Mutating a nanobody against a GIY-YIG domain-containing protein

The target is a GIY-YIG domain-containing protein, with this sequence: MNSGIAQPGKAEPQWYLYLLECQRGTYTGITNNLAKRYQAHCTGKGARYTRANPPIALLGAEPFEDRAAASRAEYQLKQQTPSQKRRWAKQWPIQLDAH

The starting nanobody, numbered sequentially along its chain, is: QVQLQESGGGLVQAGGSLRLSCAASGNTSSINRAGWYRQAPGKEREFVAAIGGSGYTRYADSVKGRFTISRDNAKNTVYLQMNSLKPEDTAVYYCASGYGDYWGQGTQVTVSS

Predicted starting complex, target first:
Amino acid sequence: MNSGIAQPGKAEPQWYLYLLECQRGTYTGITNNLAKRYQAHCTGKGARYTRANPPIALLGAEPFEDRAAASRAEYQLKQQTPSQKRRWAKQWPIQLDAH
Amino acid sequence: QVQLQESGGGLVQAGGSLRLSCAASGNTSSINRAGWYRQAPGKEREFVAAIGGSGYTRYADSVKGRFTISRDNAKNTVYLQMNSLKPEDTAVYYCASGYGDYWGQGTQVTVSS
Repeated sequence: MNSGIAQPGKAEPQWYLYLLECQRGTYTGITNNLAKRYQAHCTGKGARYTRANPPIALLGAEPFEDRAAASRAEYQLKQQTPSQKRRWAKQWPIQLDAH
Repeated sequence: QVQLQESGGGLVQAGGSLRLSCAASGNTSSINRAGWYRQAPGKEREFVAAIGGSGYTRYADSVKGRFTISRDNAKNTVYLQMNSLKPEDTAVYYCASGYGDYWGQGTQVTVSS
């Protein structure tokens, strides 16, 4: 995806709020490169939490116009119950290129 | 808390259109993310459309190109414009907040052949 390219009507999203299924529980984060960030989590280079608690799947990701919007949404999502986080993620299915 | 009230349902002939509304009252900041779901008799509730905090939208494959979700923040209202309706669209339509923690009571949409 080319960064900085605007499209008529709606700007191309630049940031994502995402939810990972991990061995125990979930992990919430934001990123401007979902595929790269997910791979980093899978290889132990993402976060201390996911190094100790490896991800199983990317459950979903909501697009945002910028980091500030994604950060505000991250704060709100982290305060939700595990059930609410999973329900939110089901509204935002995402497919990453798999090899 | 927030209360969600759907309206705009009814009986319509195939090929027709309806616009559903979901008005929020109470703590209305929770409507900045919303979704529409539907449940036909004997079937599980299924996702129809969602609108996110930055206004990006997502649709079920069965409604893409026919349904449009939109939001009017000044009115604390989310809409579902339904065009080219088919008998298969017959269901109770529910509005929900983006975290699924608040739901409306539903509005019946019936599409006759």

The structures and effects described here all come from a computer model, so they are plausible predictions that no experiment has checked.

What does Y99S do in the nanobody's CDR3? Tyr99 lies against the target's Leu77, Gln80, Gln84 and Trp88, a mostly helical patch, and its backbone hydrogen-bonds to the target's Arg87. The mutation is predicted to be strongly deleterious. Serine only grazes the patch, and although the binder's Asp101 gains contacts with Gln84 and a salt bridge to Arg87, these do not make up the difference. The site probably needs a side chain broad enough to cover the leucine and tryptophan. The starting design remains the incumbent, the best design so far.

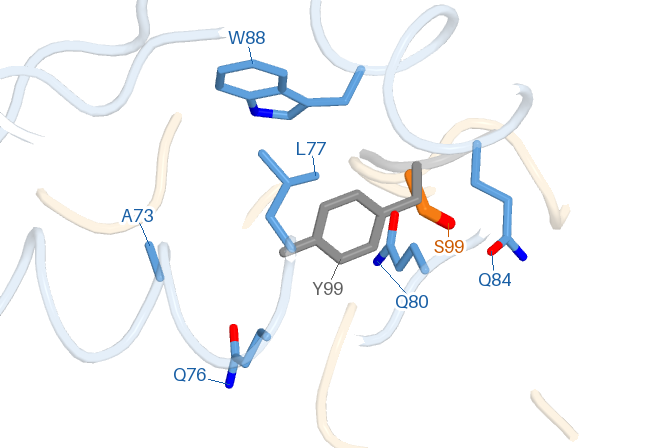
Y99S, with the old side chain in gray, the new one in orange and target residues, including Leu77, Gln80, Gln84 and Trp88, in blue. Only one of the repeated predictions is pictured each time, with dashes for its possible hydrogen bonds; the description keeps to bonds found in a majority of the models.

How does G53L fare in CDR2? Gly53 has no side chain and meets the target through a backbone hydrogen bond to Glu62, on a strand. The variant ranks higher and becomes the incumbent. Leucine keeps that bond and adds contact with the target's Phe64. Elsewhere, the binder's Arg33 settles against Trp88 and its Asp101 hydrogen-bonds to Gln84. The likely benefit is that a nonpolar side chain now covers aromatic surface that glycine could not reach.

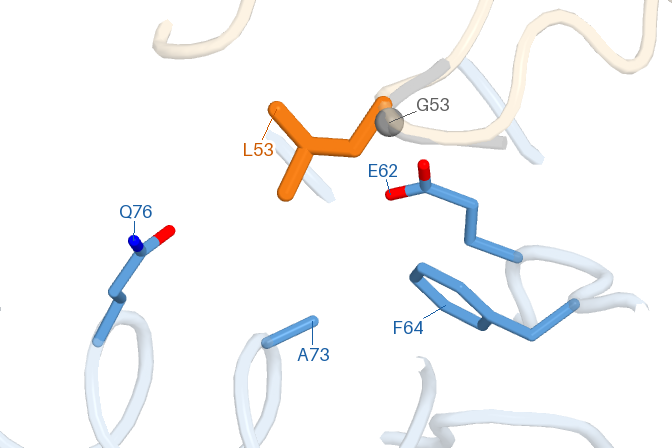
G53L beside the target's Glu62, Phe64, Ala73 and Gln76.

What happens with G100P, back in CDR3? Gly100 makes only glancing contact with the target's Arg87 and Gln91. The predicted effect is positive, and the proline joins Leu53 in the incumbent. Pro100 rests against Arg87 and hydrogen-bonds to it through the backbone. The binder's Tyr99 gains a backbone-to-backbone bond with Trp88, and its framework Tyr37 bonds to Gln91. In exchange, the binder gives up the packing of Arg33 against Glu62, that of Ala50 against Trp92, and a backbone bond from Ser97 to Gln91. Proline restricts a backbone that glycine leaves flexible, so it may hold the loop in a shape that suits the target's helix.

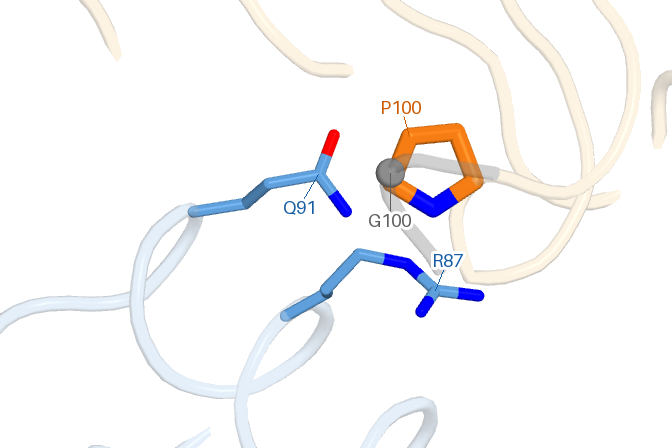
G100P with the target's Arg87 and Gln91.

What about S54I in CDR2? In the incumbent, Ser54 sits against the target's Phe64 and makes a backbone hydrogen bond to its Lys10. This mutation is predicted to be harmful and is dropped. Isoleucine keeps both interactions and adds contact with the target's Glu65, so the contacts alone do not explain the result. One possibility is that a greasy side chain is a poor neighbor for a carboxylate that would otherwise be surrounded by water.

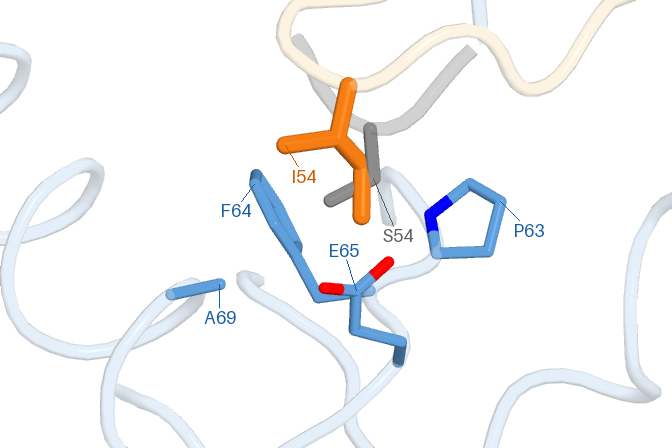
S54I near the target's Pro63, Phe64, Glu65 and Ala69.

How does the design respond to R58F, further along CDR2? Arg58 leans on Trp92, in a loop near the target's C-terminus. The variant ranks far lower, and arginine stays. The model can no longer place the nanobody on the target with confidence, which leaves no reliable contacts to interpret. Pairing a phenyl ring with tryptophan is reasonable chemistry in general, but a rigid ring may be unable to fit where a flexible arginine can.

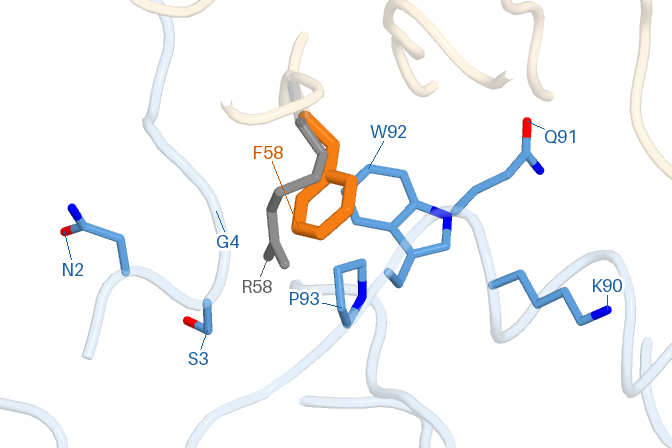
R58F laid onto the earlier design's pose, near the target's Lys90, Gln91, Trp92 and Pro93.

What is the effect of Y56E? The binder's Tyr56, also in CDR2, touches Ala6, Lys10 and Pro13 near the target's N-terminus and Pro63 and Phe64 on the strand, while hydrogen-bonding to the backbone of Ala11. The predicted effect is strongly negative, so the incumbent is unchanged. Glutamate touches just Pro63 and Trp92, and the binder also loses the Ser54 bond to Lys10 and the Arg33 contact with Trp88. Prolines and phenylalanine offer good surfaces for an aromatic ring, and a small charged group is probably a poor substitute.

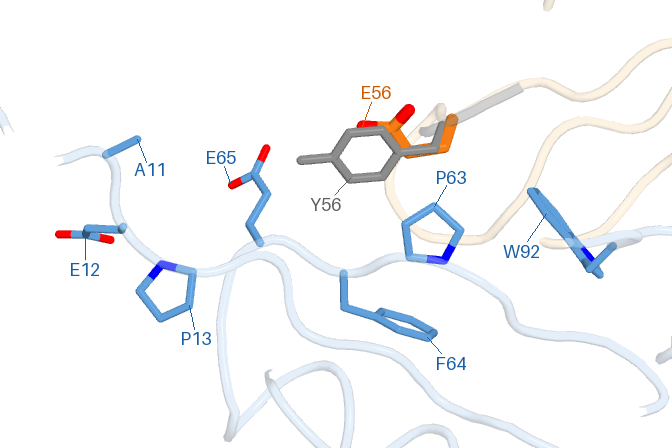
Y56E among the target's Ala11, Pro13, Pro63, Phe64 and Trp92.

And Y56R, with the opposite charge? It replaces the same tyrosine, which spans the target's N-terminal loop and the strand at Pro63 and Phe64. The mutation is predicted to be very harmful and is not kept. Arginine holds on to Pro63 alone, and the binder's Ser54 again loses its bond to Lys10. Since both charges fare badly, the likely problem is the loss of the ring or the presence of any charge on this largely nonpolar surface.

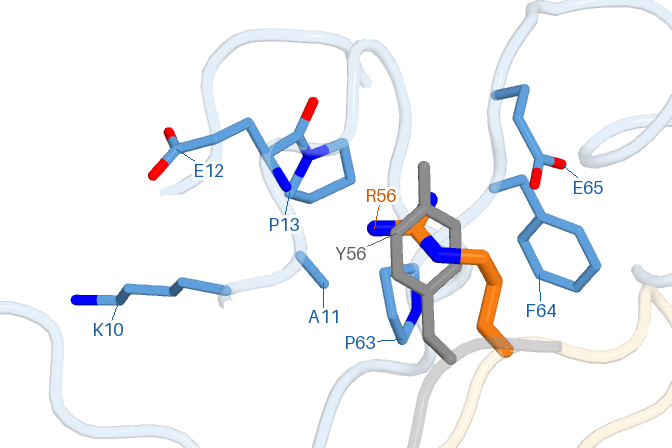
Y56R among the target's Lys10, Ala11, Pro13, Pro63 and Phe64.

What does Y99W bring to CDR3? The binder's Tyr99 still covers the target's Leu77, Gln80, Gln84 and Trp88, and now has its backbone bond to Trp88. The variant ranks lower, so tyrosine stays. Tryptophan keeps much of this arrangement but trades Gln84 for Gln76. The binder's Pro100 gains contact with Gln91 while losing its bond to Arg87, its Arg33 comes away from Trp88, and its Leu53 leaves Ala73. The larger ring seems to nudge its neighbors out of place. Taken with the serine result, this suggests that tyrosine is close to the size the site accommodates.

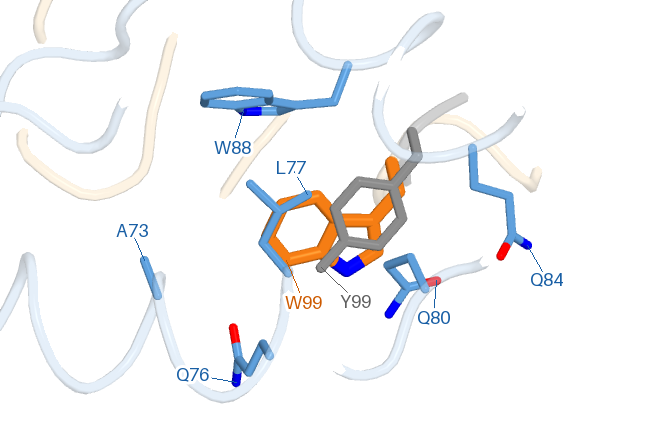
Y99W with the target's Gln76, Leu77, Gln80, Gln84 and Trp88.

How does R58S turn out? The arginine it removes from CDR2 has the target's Trp92 as its steady partner. The mutation is predicted to be beneficial, and the incumbent now carries Ser58 along with Leu53 and Pro100. Serine remains in contact with Trp92 and adds a hydrogen bond to the backbone of the target's Gln91. A short side chain with a hydroxyl can probably sit close to this loop and satisfy a backbone polar group, without the cost of immobilizing a long, flexible arginine.

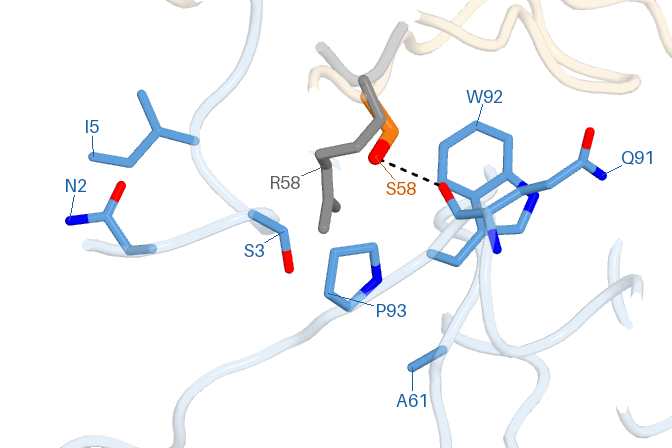
R58S next to the target's Gln91, Trp92 and Pro93.

What follows from G52V in CDR2? Gly52 only brushes the target's Glu62 and Trp92. The variant ranks much lower and is discarded. Valine does make contact with Trp92, but the binder's neighboring Leu53 loses both its bond to Glu62 and its contact with Phe64, and its Ala50 parts from Gln91. The branched side chain probably props the loop away from the strand or alters its backbone shape. A glycine with little contact of its own can still be what lets its neighbors reach the target.

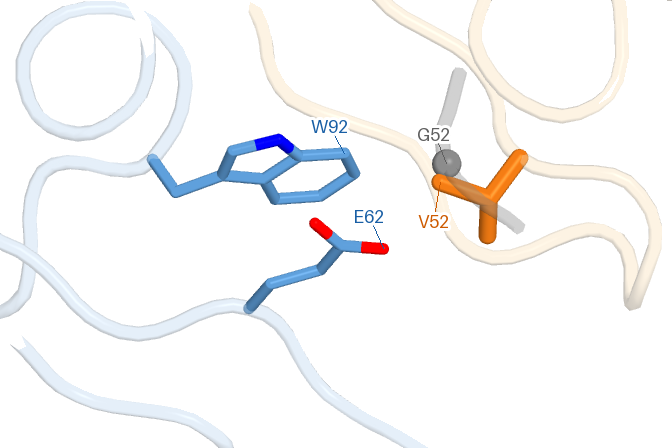
G52V with the target's Glu62 and Trp92.

What does L53I change? The binder's Leu53 lies against the target's Phe64 and the helical Ala73, with its backbone bonded to Glu62. The swap is predicted to be neutral, and the incumbent keeps leucine. Isoleucine preserves the bond and the Phe64 contact but no longer meets Ala73. This suggests that covering Phe64 with a nonpolar group matters more than the exact branching of the side chain.

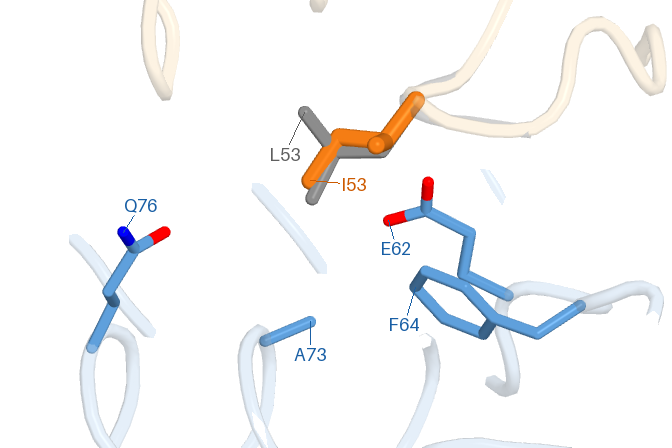
L53I beside the target's Glu62, Phe64, Ala73 and Gln76.

Where does Y59S leave the design? Tyr59 belongs to the binder's CDR2 but has no consistent contact with the target. The mutation is predicted to be harmless, though it offers no advantage and is not carried forward. Serine finds no lasting partner either, which probably explains why removing a whole ring matters so little here.

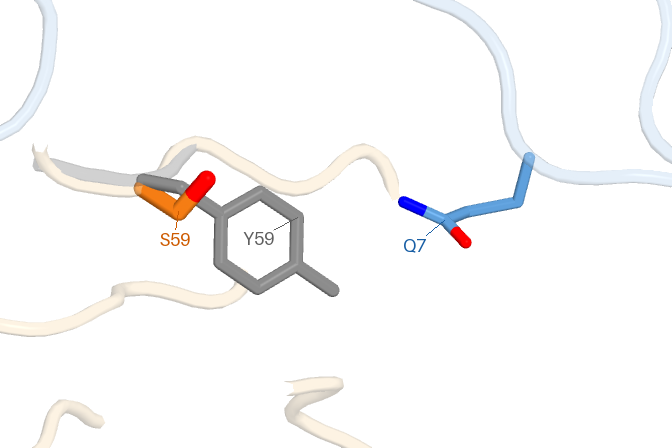
Y59S shown with the target's Gln7.

What comes of S58K? The binder's Ser58 hydrogen-bonds to the backbone of the target's Gln91 and rests against Trp92. The predicted effect is sharply negative, so serine stays. The model finds no dependable arrangement for the complex. Lysine presumably cannot reproduce serine's short-range bond, but length and positive charge are not a full explanation, because arginine has both and gives a workable interface in earlier designs.

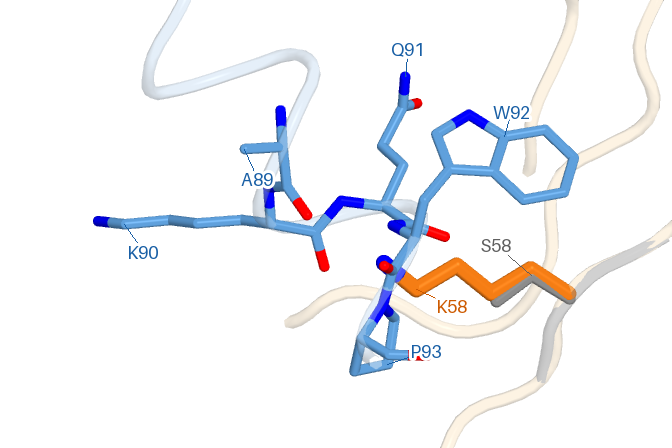
S58K laid onto the earlier design's pose, near the target's Lys90, Gln91, Trp92 and Pro93.

How about S58I? This exchanges the same serine, with its Gln91 bond and Trp92 contact, for a branched hydrocarbon. The variant ranks far below the incumbent and is set aside. Once again the nanobody's placement is too uncertain for its contacts to be read. Isoleucine has no hydroxyl to offer, and its bulk near the backbone may crowd the target's loop.

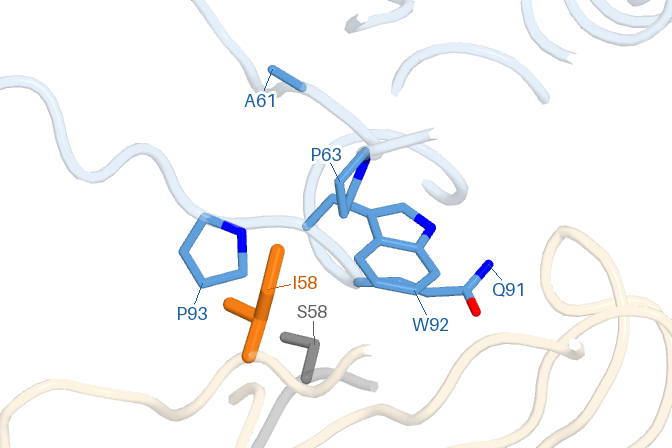
S58I near the target's Pro63, Gln91, Trp92 and Pro93.

What does S58P do at the same position? It puts a small ring in place of the serine that bonds to the target's Gln91 and touches Trp92. The mutation is predicted to be highly deleterious, and the incumbent stands. Proline still reaches Trp92, but the bond to the Gln91 backbone is gone, as is the one between the binder's Tyr37 and Gln91. Arginine manages without serine's bond, so proline probably does further damage by distorting the binder's backbone. The rigidity that seems to suit position 100 does not transfer here.

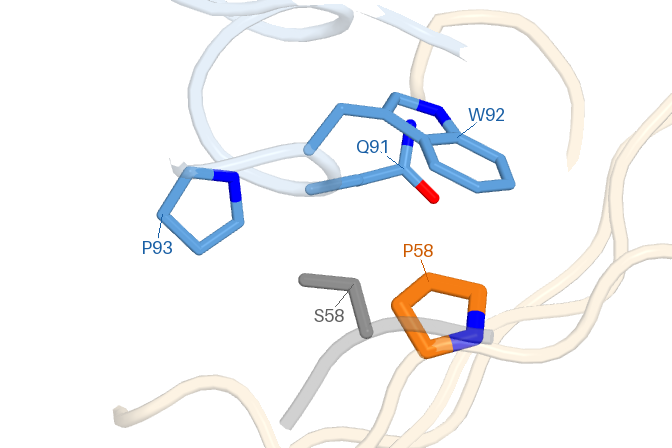
S58P with the target's Gln91, Trp92 and Pro93.

What happens when Y56F removes a hydroxyl from CDR2? Tyr56 contacts the target's Lys10, Pro13, Pro63 and Phe64 and hydrogen-bonds to the backbone of Ala11. The variant ranks about level with the incumbent, which retains tyrosine. Phenylalanine loses the Ala11 bond and the Lys10 contact, but stays against Pro13, Pro63 and Phe64 and picks up Glu65. Set beside the glutamate and arginine results, this points to the aromatic ring as the important feature and the hydroxyl as optional.

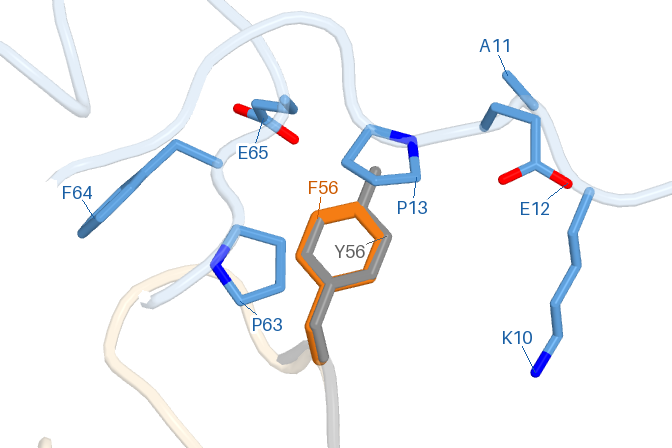
Y56F among the target's Lys10, Ala11, Pro13, Pro63, Phe64 and Glu65.

The best design overall combines G53L, R58S and G100P. It ranks far higher than the starting nanobody, and its interface is predicted with confidence. Its sequence is: QVQLQESGGGLVQAGGSLRLSCAASGNTSSINRAGWYRQAPGKEREFVAAIGLSGYTSYADSVKGRFTISRDNAKNTVYLQMNSLKPEDTAVYYCASGYPDYWGQGTQVTVSS

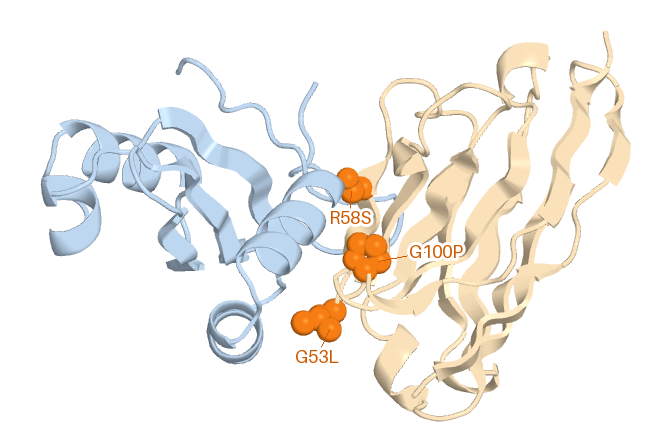
The whole final complex, with the target in pale blue, the binder in pale orange and the side chains that differ from the start as orange spheres.

For this target, the predictions favor a binder that covers two patches with aromatic rings. Position 56 calls for tyrosine or phenylalanine against the target's Pro13, Pro63 and Phe64, and position 99 for tyrosine against Leu77, Gln80, Gln84 and Trp88. Around them, the model prefers leucine or isoleucine at 53 to cover Phe64, serine at 58 to bond to the Gln91 backbone beside Trp92, and proline at 100 next to Arg87. The binder's Arg33 and Asp101 form predicted salt bridges to Glu62 and Arg87, and its Tyr37 bonds to Gln91, although none of these is tested by mutation. Position 59 appears to matter little.

The predictions argue against charge at 56, against serine or tryptophan at 99, and against phenylalanine, lysine, isoleucine or proline at 58. They also favor keeping Gly52 and Ser54 small, since branched nonpolar side chains there add a contact yet leave the design ranked lower.